How can a small helical protein cover a surface where greasy leucines and isoleucines lie among charged side chains, most of them acidic? Burying hydrocarbon is favorable, but burying a charge without a partner is costly. That is the problem a 68-residue minibinder faces on this target, a nucleotidyltransferase domain-containing protein from Gammaproteobacteria. All structures and binding outcomes here are computed, not measured.

Target sequence: MTQQEIIQQLKSLAANAPELVVMWLYGSRARNTAHPKSDYDLAVAFDKPLQDVLDNRLRPEVLAIKWQEMLDVDISILDINIAPLPIAMVVVEDDTPLYGRDTVRRYKEEQRIMSMWELDYQYGRQQNA

Starting binder: SREEIKRIRRESIDELQKIADKGKYPAETERKIKLVLAVLRSMAKKNSRAADTYFQEYLNALKELLKQ

The predicted pose of the binder on its target:
């Protein structure tokens, strides 16, 4: 399957996953610098966190395992609400949304990450300067 | 080396799997043990930055579950 065909399948899988509200592509596939064996790096926003902390942390990993088996490519999935800030900012900067059933949720997550990034950068400069 | 890292990770998973197989755990703990093992095995096949970042976190979570 080509990269475009894989991306169409990912969009379809996301659309059929009711817990997913937003999905972004990031990394080398988003920037068109991937080689054929490169992972598909995805970030997602779920509609609500799970109550169990470990289950909630593992949820994106479990989804990646399922989708890897279905599509026979390497997939990595981050929960945008748990991801480390530097990685979450890459997702925003790469600006490659693949799926969204709630445009407001996507905008809120992107604004939240940009705001946190600005505050963290300013704080780090003051602490280290 | 990349192959050495994959071997060490696989061996660590196998060691903890043996402990899990011998132990007796409540049903909910058993479910979580199996889930974390599946995630670790999937991550061990990859040399992504995400795997390097999160593998130890999940390995430690498994160790804590096995203490129950």
């Amino acid at each position: 399957m080509t990269q475009q065909e894989i991306i169409q399948q990912l969009k379809s899988l996301a659309a059929n996953a009711p817990e997913l509200v937003v999905m972004w592509l990031y990394g080398s596939r988003a920037r068109n610098t991937a080689h054929p064996k490169s992972d598909y790096d995805l970030a997602v926003a779920f509609d609500k966190p799970l109550q169990d902390v470990l289950d909630n942390r593992l949820r994106p990993e479990v989804l990646a395992i399922k989708w890897q088996e279905m599509l026979d490519v390497d997939i990595s999935i981050l929960d945008i609400n748990i991801a480390p800030l530097p990685i979450a900012m890459v997702v925003v900067e790469d600006d490659t949304p693949l799926y969204g059933r709630d445009t407001v949720r996507r905008y809120k997550e992107e604004q939240r990450i940009m705001s946190m990034w600005e505050l963290d950068y300013q704080y780090g400069r003051q602490q280290n300067a | 080396s990349r192959e050495e890292i994959k071997r060490i990770r696989r061996e660590s998973i196998d060691e903890l799997q043996k402990i899990a197989d011998k132990g007796k755990y409540p049903a909910e703990t058993e479910r979580k043990i199996k889930l974390v093992l599946a995630v670790l095995r999937s991550m061990a096949k990859k040399n992504s930055r995400a795997a390097d970042t999160y593998f130890q976190e999940y390995l430690n979570a498994l160790k804590e579950l096995l203490k129950q």

Each mutant is made from the best design so far, initially the starting binder, and its substitutions carry forward only if it improves on that design. Residues belong to the binder unless marked as the target's.

Lys32 forms a salt bridge with target Asp52 and rests on target Leu54, which Leu65 grazes. What would you expect Lys32→Arg and Leu65→Tyr to do to binding?

They are predicted to weaken it greatly. Arg32 pairs with target Asp52 and Asp55, and Tyr65 lies against target Leu54. These contacts look reasonable and do not explain the loss.

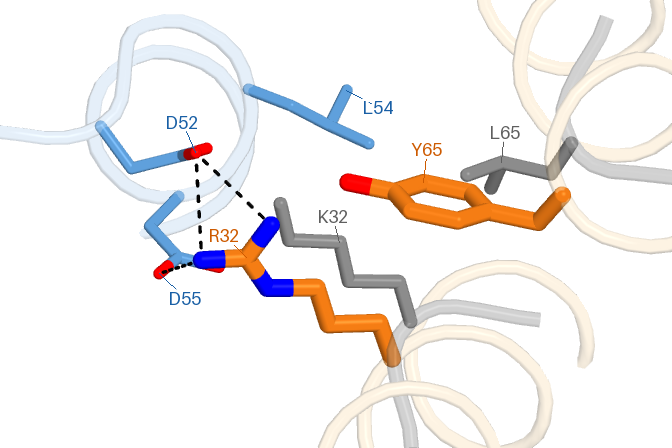
Lys32→Arg and Leu65→Tyr near target Asp52, Leu54 and Asp55, with old side chains gray, new ones orange and target residues blue. These views use one predicted model apiece and draw its polar contacts as dashes; only those that persist from model to model count as bonds in the text.

Ala38 skims target Ile65, Thr53 has no steady partner, and Tyr58 lies on target Arg57, Leu58 and Glu61, hydrogen-bonding to the charged pair. Does the mutant with Ala38→Lys, Thr53→Phe and Tyr58→Phe qualify as an improvement?

It qualifies: predicted binding goes up, and all three substitutions are kept. Lys38 leans on target Ile65, Phe53 covers target Pro84 and Ile87, and Phe58 keeps its packing without the hydrogen bonds. Elsewhere, Ser48 gains a hydrogen bond to target Ser76. Added nonpolar burial may explain the gain, though no single substitution can be credited.

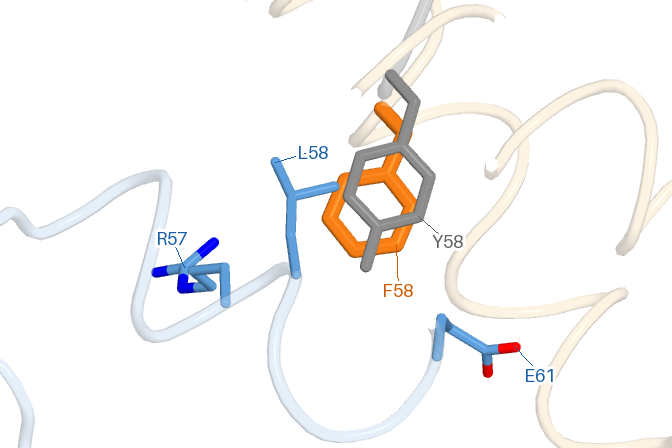
Tyr58→Phe beside target Arg57, Leu58 and Glu61.

Ile5 and Ile8, in the first helix, make no steady target contact, while Ser42 touches target Ile65 and hydrogen-bonds to target Gln68. What is the predicted effect of Ile5→Leu, Ile8→Val and Ser42→Asp?

Neutral. Leu5 and Val8 stay out of the interface, and Asp42 reproduces the serine's contacts, which probably explains why little changes.

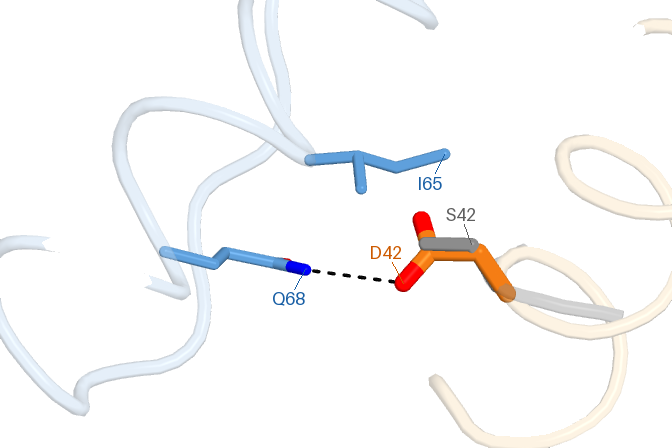
Ser42→Asp beside target Ile65 and Gln68.

Leu35 sits on target Leu58 and Val62, Val36 on target Leu58, and Phe53 on target Pro84 and Ile87. Is the mutant with Leu35→Trp, Val36→Leu and Phe53→Leu worse than the best design so far?

No, their modelled binding is comparable. Trp35 trades target Leu58 for target Lys66, Leu36 adds target Leu54, and Leu53 loses target Pro84. Gains and losses in packing may cancel.

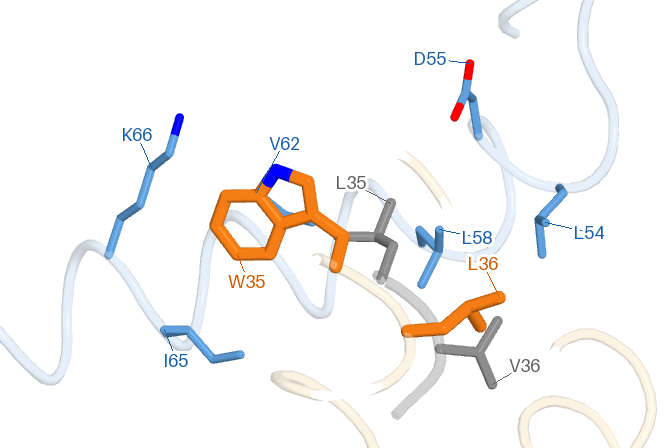
Leu35→Trp and Val36→Leu near target Leu54, Leu58, Val62 and Lys66.

Asn47, in a loop, brushes target Asp39. Arg49 lies near a like charge, target Arg31, and Phe58 covers target Arg57, Leu58 and Glu61. Is binding diminished by Asn47→Asp, Arg49→Met and Phe58→Tyr?

No, it is computed to be undiminished, though no better. Asp47 stays peripheral, Met49 just reaches target Tyr26, and Tyr58 hydrogen-bonds to the backbone of target Arg57. That bond may only repay the cost of taking the hydroxyl out of water.

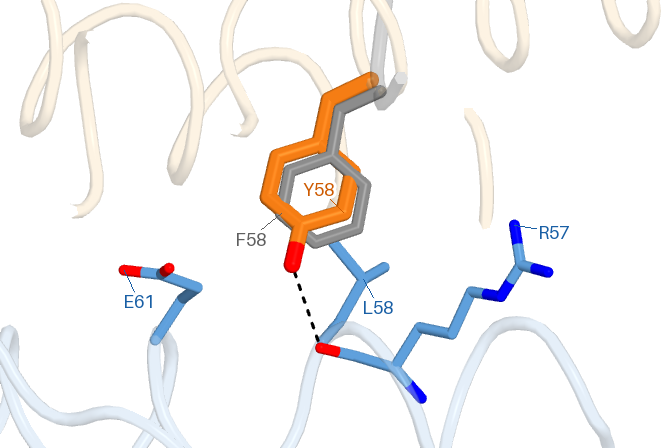
Phe58→Tyr beside target Arg57, Leu58 and Glu61.

Met43 grazes target Glu61, Arg49 is near target Arg31, and Ala50 skims target Tyr26 and Leu78. What should Met43→Glu, Arg49→Trp and Ala50→Pro do to predicted binding?

Probably nothing. Trp49 and Pro50 both meet target Ile87, but Glu43 lies against target Glu61, where crowding two acids could offset the added burial.

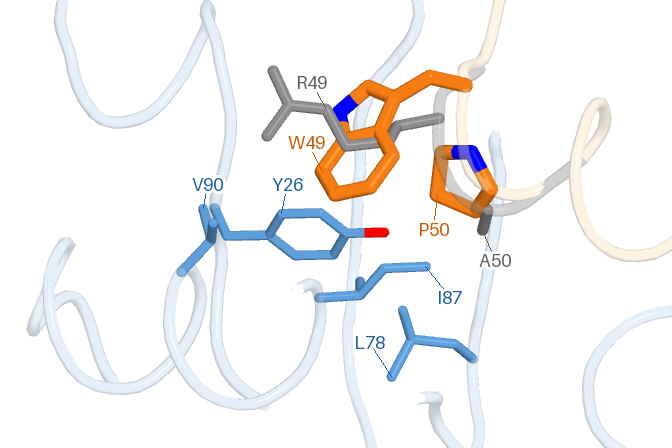
Arg49→Trp and Ala50→Pro near target Tyr26, Leu78, Ile87 and Val90.

Ser42 contacts target Ile65 and Gln68, Arg49 neighbors target Arg31, and Tyr54 lightly touches the patch around target Pro84. If only improvements are worth keeping, do Ser42→Asn, Arg49→Ile and Tyr54→Asn qualify?

They don't; predicted binding is flat. Asn42 preserves the serine's contacts, Ile49 finds no lasting partner, and Asn54 hydrogen-bonds to target Arg57. The ring at position 54 seems dispensable in this combination.

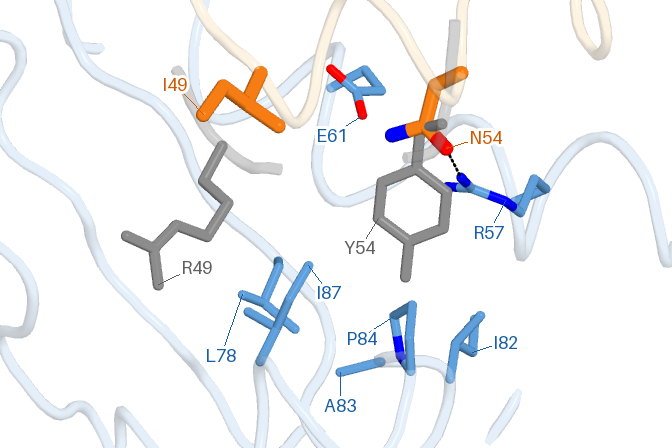
Tyr54→Asn and Arg49→Ile near target Arg57, Pro84 and Ile87.

Asn47 borders target Asp39, and Arg49 sits near target Arg31. What is the effect of Asn47→Asp and Arg49→Met with Phe58 left in place?

Neutral, by prediction. Asp47 remains marginal, and Met49 settles on target Ile87 without evident net benefit. The same pair fares similarly with Tyr58, so the hydroxyl there appears to matter little.

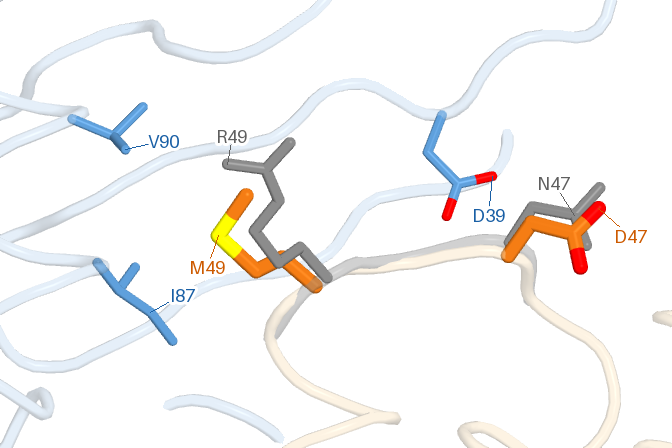
Arg49→Met and Asn47→Asp near target Asp39, Ile87 and Val90.

Arg31 forms a salt bridge with target Asp55, as Glu57 does with target Arg57. Lys46, in the loop, hydrogen-bonds to target Gln68 and the backbone of target Ile75. Do Arg31→Asn, Lys46→Glu and Glu57→Asn leave the design worse off?

Yes, predicted binding is far worse. Both salt bridges vanish, Glu46 has no steady contact, and Ser42 and Ser48 lose their hydrogen bonds to the target. Poorer charge matching is the likely cause, but the three contributions cannot be separated.

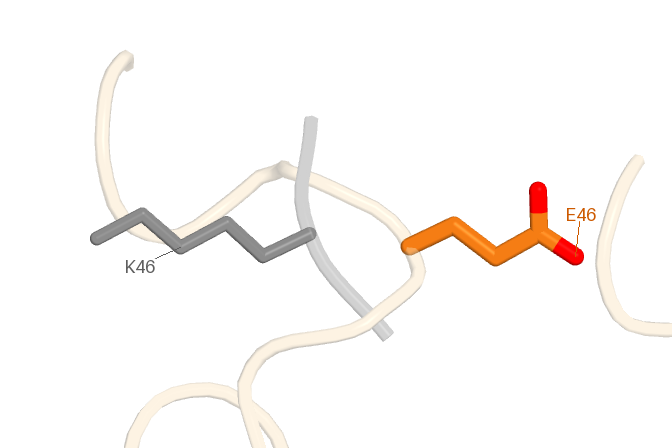
Lys46→Glu, with the old binder laid onto the new pose and no target residue close enough to draw.

Lys46 holds target Gln68 and Ile75, Asn47 brushes target Asp39, and Arg49 lies near target Arg31. Is binding diminished by Lys46→Tyr, Asn47→Lys and Arg49→Ile?

Yes, it is predicted to be diminished. Tyr46 rests on target Asp74 without the lysine's hydrogen bonds, and Ser48 lets go of target Ser76. Lys47 stays marginal, while Ile49 meets target Tyr26 and Ile87. Since another mutant tolerates Ile49, suspicion falls on the loop's lost bonds.

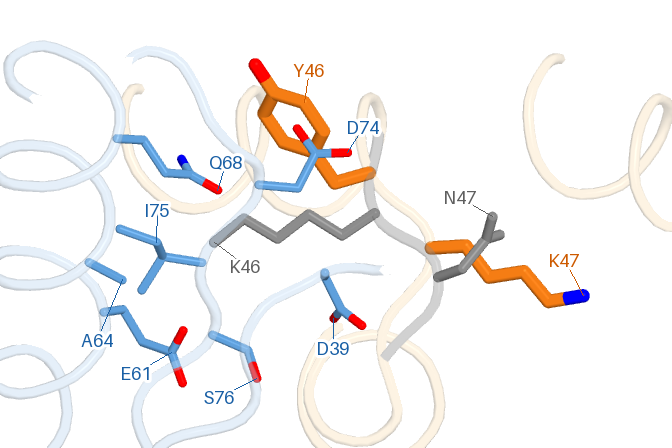
Lys46→Tyr and Asn47→Lys near target Asp39, Gln68, Asp74 and Ile75.

Lys24 sits in a loop outside the interface, and Asn47 hardly reaches target Asp39. What would you expect from Lys24→Thr and Asn47→Asp?

Little or no change in computed binding. Leu65 settles onto target Leu54, but neither new side chain gains a partner, which fits the result.

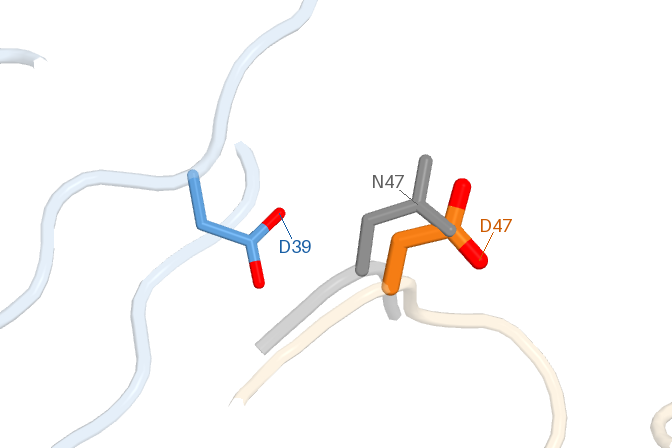
Asn47→Asp beside target Asp39.

Lys32 engages target Asp52 and Leu54, Phe53 covers target Pro84 and Ile87, and Phe58 lies on target Arg57, Leu58 and Glu61. Do Lys32→Val, Phe53→Arg and Phe58→Trp earn a place?

They don't; predicted binding falls sharply. Val32 cannot form the salt bridge, Arg53 keeps only target Ile87, and Trp58 extends to target Leu54 while Val39 loses target Leu58. A missing ion pair, a charge on a greasy patch and a bulkier ring could each contribute.

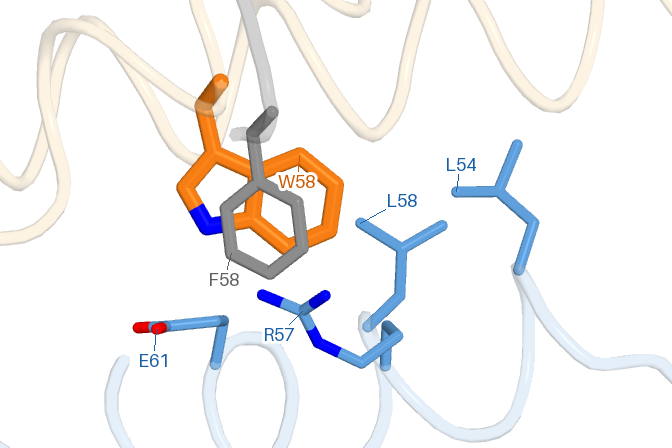
Phe58→Trp beside target Leu54, Arg57, Leu58 and Glu61.

Asn47 and Leu65 make only glancing contact, with target Asp39 and Leu54 respectively. What is the modelled effect of Asn47→Ile and Leu65→Gly?

Negative. Neither new residue holds the target, and Ser42 loses its bond to target Gln68. The cause may lie within the binder, since glycine destabilizes helices and isoleucine fits poorly in some turns that suit asparagine.

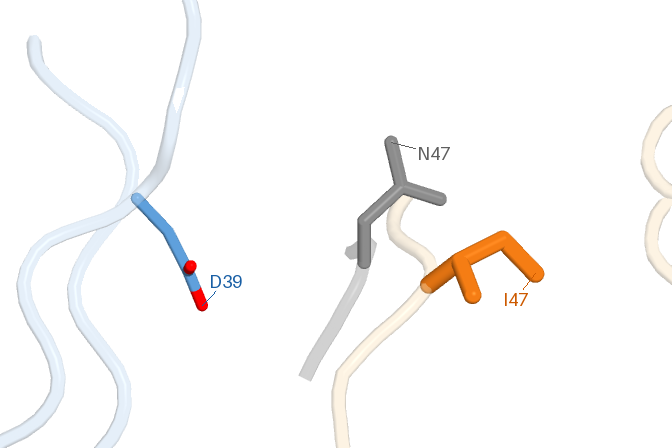
Asn47→Ile beside target Asp39.

Val36, in the second helix, rests on target Leu58, and Arg49, in the third, lies near target Arg31. Is the mutant with Val36→Thr and Arg49→Met worse than the best design so far?

No, it is predicted to bind better, and both substitutions are kept. Thr36 only grazes target Leu54 and Leu58, Met49 lies on target Ile87, Ser42 hydrogen-bonds to target Glu61, and Leu65 meets target Leu54. Exchanging repulsion for nonpolar contact plausibly helps. Yet Met49 brings no gain alongside Asp47, so Thr36 or the combination may matter.

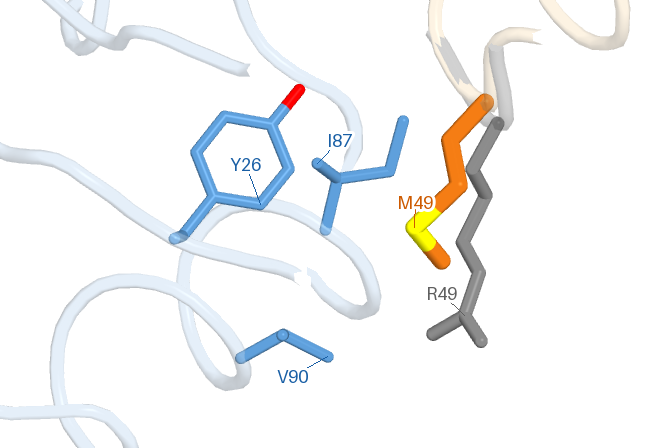
Arg49→Met near target Tyr26, Ile87 and Val90.

Pro26, in a loop, has no steady partner, Ser42 now contacts target Glu61 and Ile65, and Tyr54 rests on target Pro84. Is binding diminished by Pro26→Ser, Ser42→Asp and Tyr54→Ser?

No, it is expected to stay about level. Ser26 remains uninvolved, Asp42 hydrogen-bonds to target Gln68, and Ser54 to target Arg57. These bonds may offset losses that include a salt bridge between Lys46 and target Glu61.

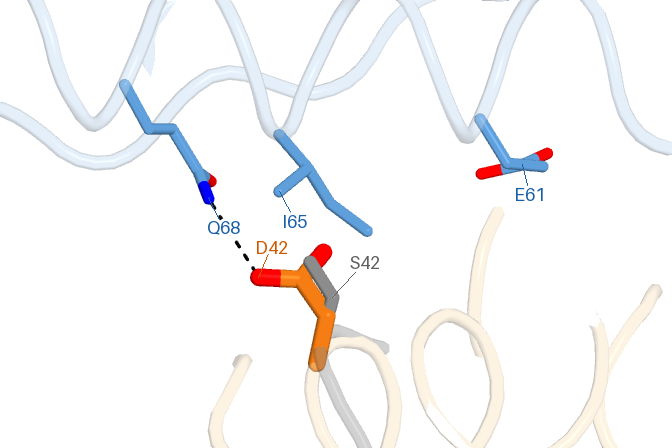
Ser42→Asp beside target Glu61, Ile65 and Gln68.

Ile5 lies outside the interface, and Asn47 at its rim by target Asp39. What should Ile5→Leu and Asn47→Asp do to predicted binding?

Probably nothing. Leu5 and Asp47 gain no contacts, and both positions again seem to accept a side chain of similar size.

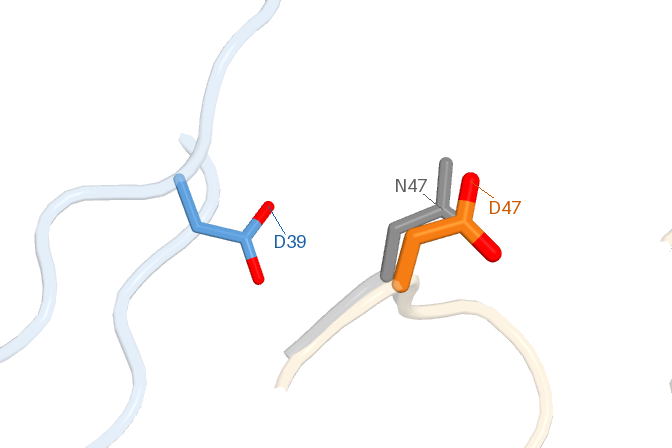
Asn47→Asp near target Asp39.

Val39 presses on target Leu58 and Glu61, and Phe58 on target Arg57 and Leu58. Do Val39→Gln and Phe58→Leu qualify as an improvement?

They don't; computed binding goes down. Gln39 keeps the valine's contacts and hydrogen-bonds to the backbone of target Leu58, while the binder's new Leu58 loses target Arg57. Burying an amide or giving up the broad ring may cost more than the new bond returns.

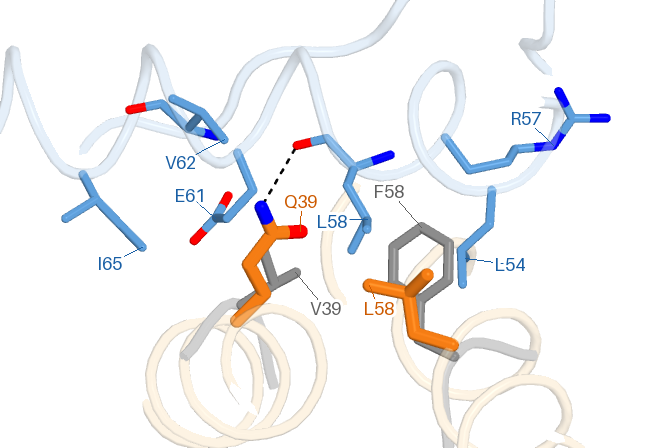
Val39→Gln and Phe58→Leu near target Arg57, Leu58 and Glu61.

The best design overall carries Val36→Thr, Ala38→Lys, Arg49→Met, Thr53→Phe and Tyr58→Phe. It is predicted to bind better than the starting binder, with a confidently modelled interface.

Final binder: SREEIKRIRRESIDELQKIADKGKYPAETERKIKLTLKVLRSMAKKNSMAADFYFQEFLNALKELLKQ

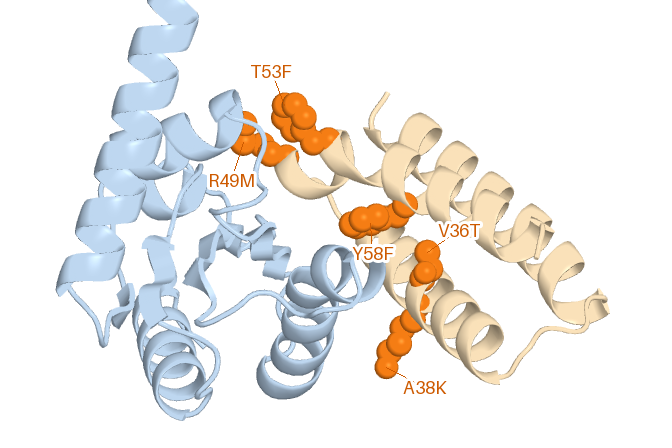
The final complex, with the target pale blue, the binder pale orange and the side chains that differ from the start as orange spheres.

What, then, does this target want? The predictions favor nonpolar packing flanked by matched charges. Leu35 and Val39 cover the region around target Leu58, an aromatic residue the size of phenylalanine or tyrosine suits position 58, and Met49 and Phe53 supply hydrophobic side chains for target Ile87. The long stem of Lys38 can cover target Ile65. Around them, Arg31 and Lys32 pair with target Asp55 and Asp52, Glu57 pairs with target Arg57, and Lys46 ties the loop to target Glu61, Gln68 and Ile75. Positions 42 and 54 accept several small polar residues.

The predictions disfavor mutants that remove those charged anchors, put arginine at 53 alongside tryptophan at 58 and valine at 32, or combine glutamine at 39 with leucine at 58. Both mutants that replace Lys32 fare badly, and both that replace Leu65 also lose ground. Because every loss involves several substitutions, these are warnings about combinations rather than verdicts on single residues.